# An antibody Fv against an XRE family transcriptional regulator

The surface this antibody covers on its target, an XRE family transcriptional regulator from Enterobacterales, combines a loop rich in lysine and arginine, a hydrophobic patch on neighboring helices, and a C-terminal tyrosine.

Target sequence: MEPFNFKQFWLGMSKDERDAFAEEAGTTAHYIMTHTQRKTRMPKKRFIDQLFKACKKRKPNLTKQELVLFFY

Starting antibody: VH: QVQLVESGGGVVQPGRSLRLSCAASGFTFSDYVMHWVRQAPGKGLEWVAVIIDDLNFEYYADSVKGRFTISRDNSKNTLYLQMNSLRAEDTAVYYCARGYETPDFYEKYLDIWGQGTMVTVSS VL: DIQMTQSPSTLSASVGDRVTITCRASQSIYDDLAWYQQKPGKAPKLLIYKASSLQSGVPLRFSGSGSGTEFTLTISSLQPDDFATYYCQQYYKGITFGQGTKVEIK

Folding the sequences together gives this model.
């Protein structure tokens, strides 16, 4: 089973899809593009939960642990 | 005075178990990511495990996966490492270490270390 | 896993020398690199984080540089307290340490 790649998932979306995803995650597409998809920082619970909620809508089989592992 | 103090090391035979403890003081223990790092005699540092409480996340080096369990009790300000099925190559000084953090992020560099506890696995 | 390779493994130097230690990553780790100092019988001590940021309380003679795959730790004028083993650590994906560089008296 391949590990989840949030960067690939994010960059594979259109601009409109990225804007909608970011709104659902409670942030901006700019923030995700510059600070999140690079995985250089480990987000805390609040942001991880919001991000997971938005990811889960588009990838129903994703687990929260798979998302957390991407950032680790 | 931020401090980490490991205990529970000793000499054990291969295949046996040992439980290490790390007592934390001088900071809000529950706010921090905690790690175990080991160092075999005369060798370099090897990361062993991490626990990130609020993410319900525990992760291990391949060399110990399935044999070691990291855990913590925040009410006792204590980190644990349960080591099962010990092997000679597990012989090392075991350090607990604190991951640095900011209000928004966990960092994975280790700003506070304990003095270590020695585990020797030999027949 | 990301491999971290330090060079040299051992370095002989005199007090006052400028010392440079190199760390190379097997893939880009951006600037997610830390340096530690360890003296015999003691725990490691954090010196540098984020490749070039000096930890509080660390003497200004220590500096770090680099990004991507190549990093250096420099001691501008070696002092007696600086004879130790130095480790780099990547934290971009999990945690991996370099094998260490021992700085000895010449």
């Amino acid at each position: 089973m391949e590990p989840f790649n949030f960067k690939q998932f994010w960059l594979g979306m259109s601009k409109d899809e990225r804007d909608a995803f970011a709104e659902e995650a409670g942030t901006t597409a700019h923030y995700i593009m510059t600070h999140t998809q690079r995985k250089t920082r480990m987000p805390k619970k609040r942001f991880i939960d919001q991000l997971f909620k938005a990811c889960k809508k588009r990838k129903p089989n994703l687990t929260k642990q798979e998302l957390v592992l991407f950032f680790y | 005075q931020v401090q980490l103090v490991e205990s529970g090391g000793g000499v054990v035979q291969p295949g046996r178990s040992l439980r290490l403890s790390c007592a934390a003081s001088g900071f809000t223990f529950s706010d921090y990511v905690m790690h175990w790092v080991r160092q075999a005699p005369g060798k370099g540092l090897e990361w062993v495990a991490v626990i990130i409480d609020d993410l319900n996340f525990e992760y291990y080096a391949d060399s110990v996966k399935g044999r070691f369990t990291i855990s913590r009790d925040n009410s006792k300000n204590t980190l644990y490492l349960q080591m099962n099925s010990l092997r000679a190559e597990d012989t090392a000084v075991y350090y607990c270490a604190r991951g640095y953090e900011t209000p928004d992020f966990y960092e994975k560099y280790l700003d506070i270390w304990g003095q270590g506890t020695m585990v020797t696995v030999s027949s | 896993d990301i491999q971290m390779t330090q060079s040299p493994s051992t370095l002989s130097a005199s007090v006052g020398d400028r010392v440079t230690i190199t760390c190379r990553a097997s893939q880009s780790i951006y600037d997610d690199l830390a340096w530690y100092q360890q003296k015999p019988g003691k725990a490691p001590k954090l010196l540098i984080y984020k490749a070039s940021s000096l930890q509080s309380g660390v003497p200004l003679r220590f500096s770090g540089s680099g990004s991507g795959t190549e990093f250096t730790l420099t001691i501008s004028s070696l002092q007696p307290d600086d004879f130790a083993t130095y480790y780099c650590q990547q934290y971009y994906k999990g945690i991996t340490f370099g094998q260490g560089t021992k700085v000895e008296i010449k």

All structures and binding effects here are model predictions, and experiments might show something different. Numbering is sequential along each chain rather than following an antibody scheme.

Initially, CDR-H3 follows the target's basic loop, CDR-H2 covers the hydrophobic patch, and both chains meet target Tyr72. Each candidate is built on, and compared with, the working design, meaning the best one so far.

## The basic loop and the hydrophobic patch

The first candidate combines heavy-chain Thr102Ile/Tyr106Trp with light-chain Lys93Glu. The threonine and tyrosine make backbone hydrogen bonds with target Lys44 and Met42, respectively, while the lysine sits near target Lys39 and bonds to the Leu69 backbone. Predicted binding is weaker. Both heavy-chain positions keep their contacts, and the glutamate trades the Leu69 bond for a salt bridge with Lys39. Relieving charge repulsion looks helpful, so the contacts do not readily explain the loss.

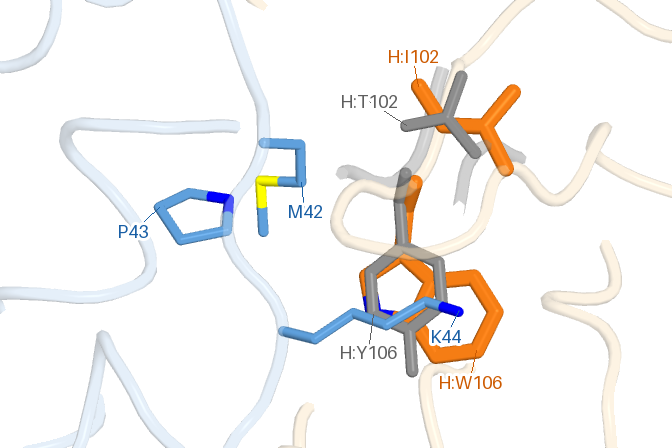
Heavy-chain Thr102Ile/Tyr106Trp beside target Met42, Pro43 and Lys44, with old side chains gray, new ones orange and target residues blue. In every panel, a dashed line is a polar contact in that particular model; some don't hold up in repeat predictions, and the text doesn't count them.

Next comes heavy-chain Leu55Thr/Phe57Tyr/Pro103Asp. The leucine rests against target Lys45, Ile48 and Val68, the phenylalanine covers Val68, Leu69 and Tyr72, and the proline grazes Lys44. The result is a large predicted loss, with no reliable placement of the antibody. Adding polar groups over a hydrophobic patch is a plausible cause.

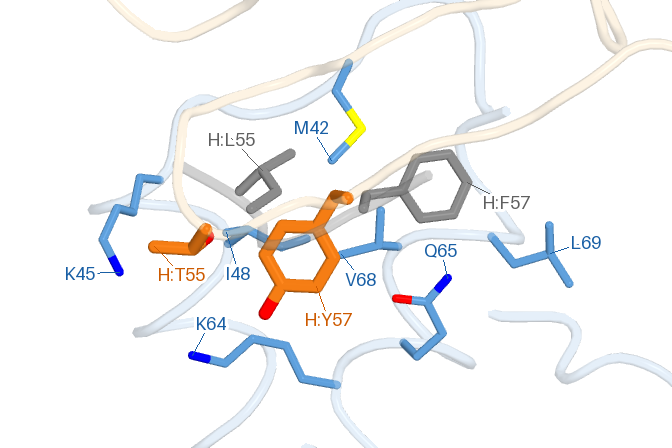
Heavy-chain Leu55Thr/Phe57Tyr near target Lys45, Ile48, Val68 and Leu69.

## Around the target's terminal tyrosine

Heavy-chain His35Trp changes a CDR-H1 residue that only just reaches target Tyr72. It is predicted to boost binding and joins the working design. The tryptophan packs against Tyr72, probably because its larger ring fills space that histidine leaves open. Elsewhere, heavy-chain Asp54 gains a hydrogen bond to the target's Lys45 backbone.

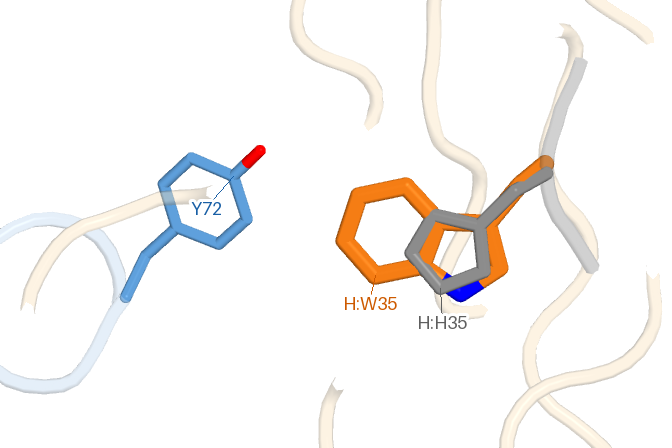
Heavy-chain His35Trp beside target Tyr72.

Heavy-chain Leu55Pro/Phe57Val, both over the hydrophobic patch, comes with light-chain Tyr92Phe/Gly94Ala. The tyrosine bonds to the target's Arg38 backbone and lies against Lys39 and Thr40, while the glycine pairs backbones with target Tyr72. The calculation strongly disfavors this candidate and finds no dependable bound arrangement. Smaller side chains may uncover the patch, and adding proline or removing glycine could distort the loops.

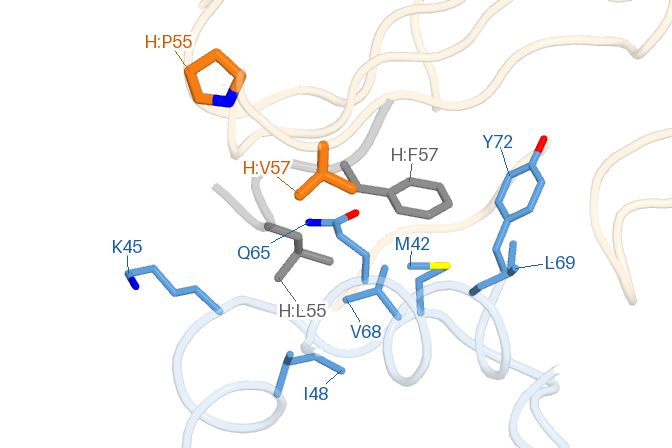
Heavy-chain Leu55Pro/Phe57Val, overlaid on the working design's pose, near target Ile48, Val68, Leu69 and Tyr72.

Another candidate joins heavy-chain Val50Pro/Leu55Phe to light-chain Tyr30Trp/Tyr92Ala. On the target, the valine touches Tyr72, the leucine covers the patch, and the tyrosines lie along Arg38 to Thr40. It comes out far behind in the prediction. Proline and phenylalanine still contact the target, but tryptophan finds no steady partner, and alanine gives up a hydrogen bond and most of its packing. A looser light-chain hold may contribute.

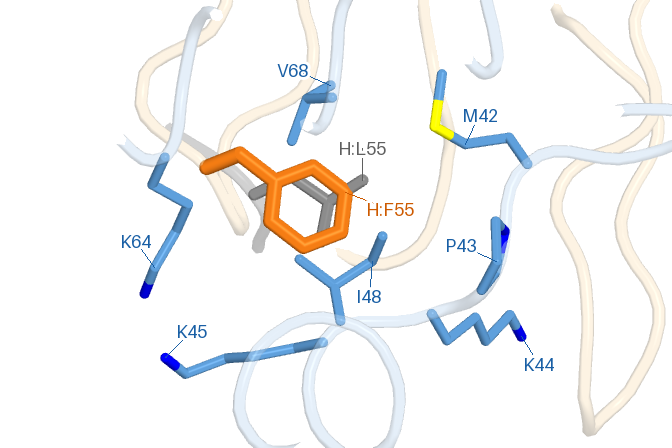
Heavy-chain Leu55Phe among target Lys44, Lys45, Ile48 and Val68.

## CDR-H2 and CDR-H3 around target Met42

Heavy-chain Ile52Gln replaces a side chain nestled against target Met42. The mutation is predicted to diminish binding. Glutamine makes no lasting contact here, and heavy-chain Asn56 loses its backbone bond to target Gln65. Although heavy-chain Phe57 now reaches Met42, the likely cost is trading hydrophobic contact for an amide with no target partner.

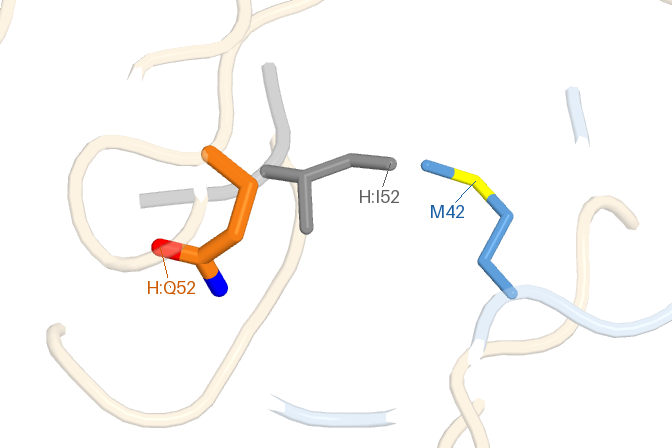
Heavy-chain Ile52Gln beside target Met42.

Heavy-chain Phe105Tyr adds a hydroxyl to a ring lying across target Arg41, Met42 and Pro43. Predicted binding is essentially unchanged, so the working design stays. Tyrosine keeps only the Arg41 contact, and heavy-chain Asp104 loses a backbone bond with target Lys44, suggesting that the lost contacts contribute little.

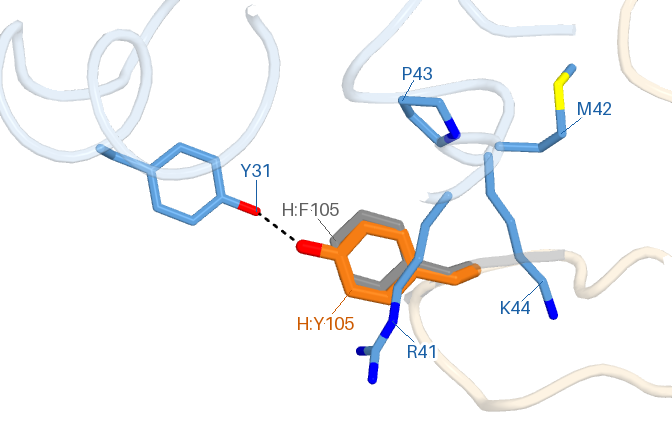
Heavy-chain Phe105Tyr near target Arg41, Met42 and Pro43.

Heavy-chain Tyr59Ala removes a ring that touches target Leu69 and Tyr72. It comes out about level in the prediction and is not kept. Alanine still reaches Tyr72, and the ring may be dispensable because heavy-chain Phe57 also covers Leu69.

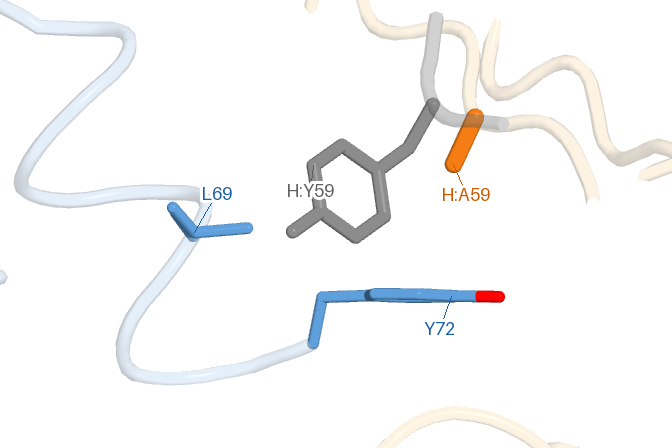
Heavy-chain Tyr59Ala beside target Leu69 and Tyr72.

Heavy-chain Trp35His/Glu58Lys/Phe105Tyr is paired with light-chain Lys93Arg. The tryptophan meets target Tyr72, the glutamate has no steady contact, the phenylalanine spans target Arg41 to Pro43, and the lysine is near target Lys39. This set gives a predicted loss. Histidine again scarcely reaches Tyr72, tyrosine holds only Arg41, and arginine preserves the charge repulsion. Undoing the earlier tryptophan gain is the simplest explanation.

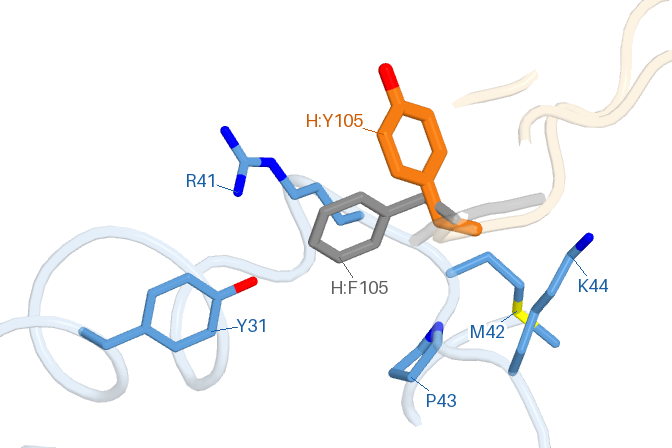
Heavy-chain Phe105Tyr with target Tyr31 and Arg41 through Lys44.

## Charged side chains at the interface

Heavy-chain Asp54Asn/Glu101Gly/Asp104Ile comes with light-chain Tyr30Arg. The aspartates bond to the target backbone at Lys45 and Lys44, the glutamate forms a salt bridge with Lys44, and the tyrosine brushes Arg38. Predicted binding is much weaker. The salt bridge and the Lys45 hydrogen bond disappear, isoleucine keeps the backbone pairing, and arginine only skims target Lys39 and Thr40. Removing three acids while adding a base probably suits this positive surface poorly.

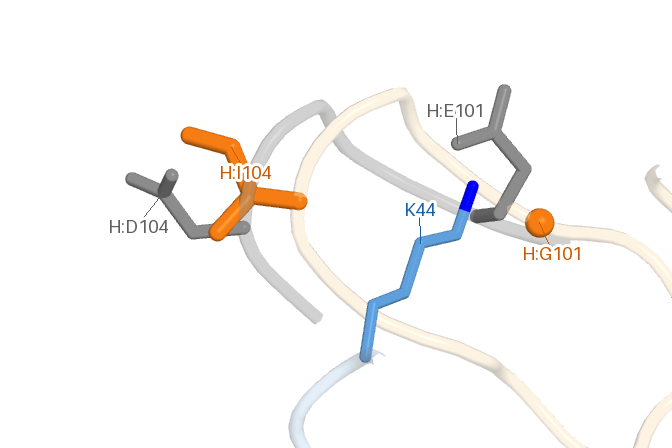
Heavy-chain Glu101Gly/Asp104Ile around target Lys44.

Heavy-chain Asp54Glu/Tyr59Trp/Tyr106Phe/Lys108Leu alters contacts with target Lys45, Leu69, Met42 and Lys44, and replaces a lysine that lies against Met42 and Tyr72 and bonds to the latter's backbone. A large predicted loss follows, and the model settles on no trustworthy complex. Leucine cannot make the lysine's side-chain hydrogen bond, which may matter, but any of the four mutations could contribute.

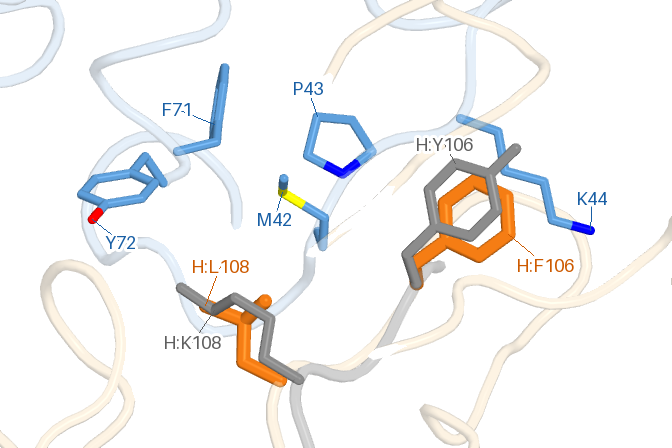
Heavy-chain Tyr106Phe/Lys108Leu near target Met42, Lys44, Phe71 and Tyr72.

## Where both chains meet the basic loop

Heavy-chain Ile52Gln/Phe105Tyr is now combined with light-chain Tyr92His. Together, the original residues cover the target from Arg38 to Pro43. The calculation shows no clear preference, and the working design stands. This time glutamine hydrogen-bonds to target Tyr72 and the Pro43 backbone, while tyrosine touches Arg41 and histidine keeps the Arg38 backbone bond. Finding polar partners may offset the cost glutamine carries alone.

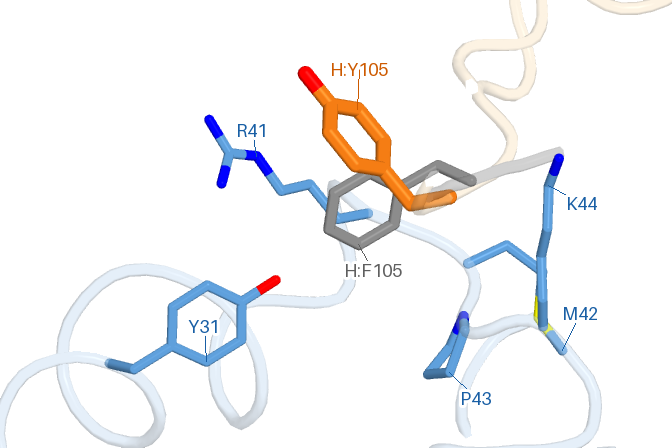
Heavy-chain Phe105Tyr alongside target Arg41 through Lys44.

Heavy-chain Ile52Gln/Phe105Tyr/Glu107Thr with light-chain Tyr92His repeats that set and also replaces a glutamate in marginal contact with target Arg41. It is favored by the calculation, and all four mutations carry forward. Glutamine bonds to target Tyr72, histidine adds packing against Arg38, and threonine lightly touches Thr40 and Met42. Comparison with the previous candidate credits Glu107Thr in this background. Its own contacts explain little, so it may help CDR-H3 settle.

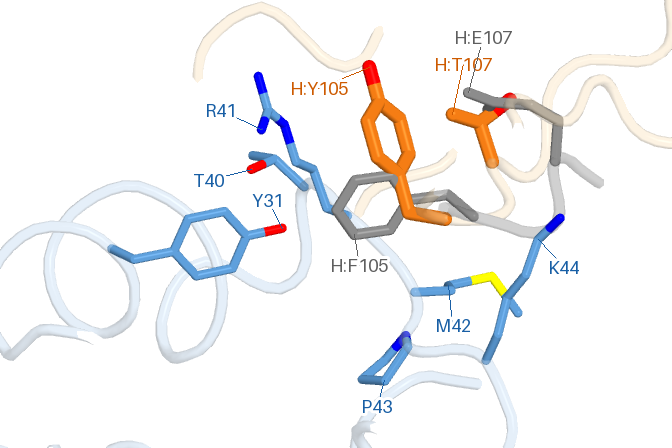
Heavy-chain Phe105Tyr/Glu107Thr near target Thr40, Arg41 and Met42.

Heavy-chain Leu55Val/Thr102Asn/Tyr105Glu comes with light-chain Tyr30Glu. The leucine covers the patch, the threonine's backbone bonds to target Lys44, and the tyrosines rest on target Arg41 and Arg38, the light-chain one also bonding to target Lys7. This candidate is predicted to diminish binding sharply. Both glutamates form salt bridges with those arginines and valine still reaches the patch, but the Lys44 and Lys7 bonds go, as does the bond from light-chain His92 to target Arg38. Exposed salt bridges may not repay lost hydrogen bonds and hydrophobic bulk.

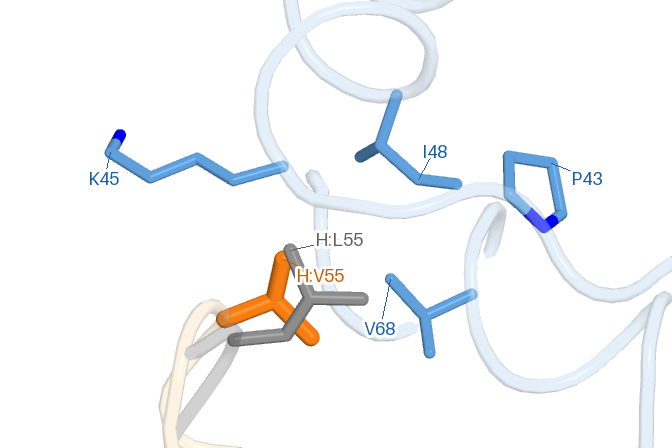
Heavy-chain Leu55Val among target Pro43, Lys45, Ile48 and Val68.

Heavy-chain Glu58Lys/Thr102Ala is paired with light-chain Asp32Thr. The glutamate lacks a steady target contact, the threonine's backbone bonds to target Lys44, and the aspartate touches target Thr40. The outcome is a predicted gain, and all three are kept. Contacts at these positions stay the same, but heavy-chain Tyr59 and Lys108 now pack against target Tyr72, and light-chain His92 against target Lys39. The benefit may be an indirect improvement in fit, which cannot be assigned to one mutation.

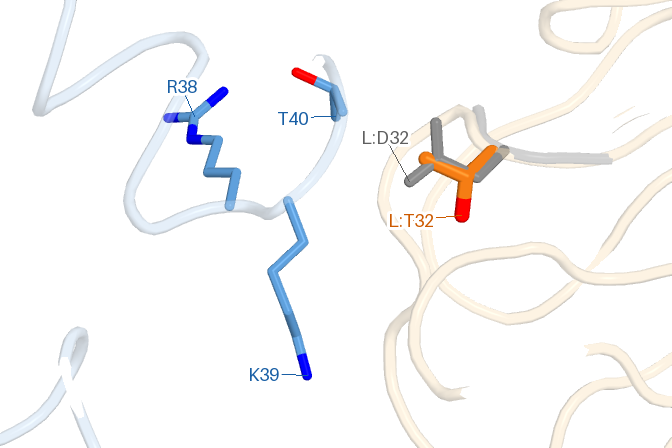
Light-chain Asp32Thr beside target Arg38, Lys39 and Thr40.

## The whole interface

The best design carries heavy-chain His35Trp/Ile52Gln/Glu58Lys/Thr102Ala/Phe105Tyr/Glu107Thr and light-chain Asp32Thr/Tyr92His. Its predicted binding is far stronger than the starting antibody's, and its interface is modelled with confidence.

Final sequence: VH: QVQLVESGGGVVQPGRSLRLSCAASGFTFSDYVMWWVRQAPGKGLEWVAVIQDDLNFKYYADSVKGRFTISRDNSKNTLYLQMNSLRAEDTAVYYCARGYEAPDYYTKYLDIWGQGTMVTVSS VL: DIQMTQSPSTLSASVGDRVTITCRASQSIYDTLAWYQQKPGKAPKLLIYKASSLQSGVPLRFSGSGSGTEFTLTISSLQPDDFATYYCQQYHKGITFGQGTKVEIK

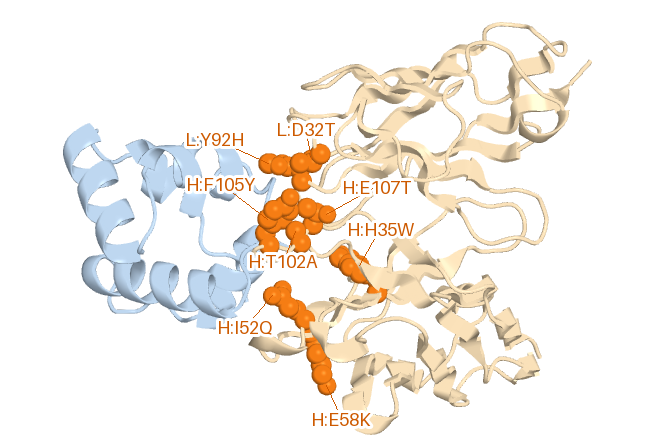
The final complex, with the target pale blue, the antibody pale orange and side chains that differ from the start as orange spheres.

The predictions favor enclosing target Tyr72, with a large aromatic at heavy-chain position 35 and backbone pairing from light-chain Gly94. Glutamine at heavy-chain position 52 appears acceptable when it finds a hydrogen-bond partner. Over target Ile48, Val68 and Leu69, the preference is for hydrophobic heavy-chain Leu55 and Phe57, although these are only ever replaced alongside other mutations.

Along the basic loop, favored designs keep the CDR-H3 backbone bonds to target Met42 and Lys44, an acid at heavy-chain position 101, and a hydrogen-bonding ring at light-chain position 92. They also retain heavy-chain Asp54 and Lys108, which bond to the target backbone. Threonine suits heavy-chain position 107 in the background tested, while position 59 tolerates alanine and position 105 takes phenylalanine or tyrosine. The predictions argue against shrinking the residues over the patch or making them polar, stripping the acids around target Lys44 and Lys45, and giving up packing or hydrogen bonds merely to add salt bridges.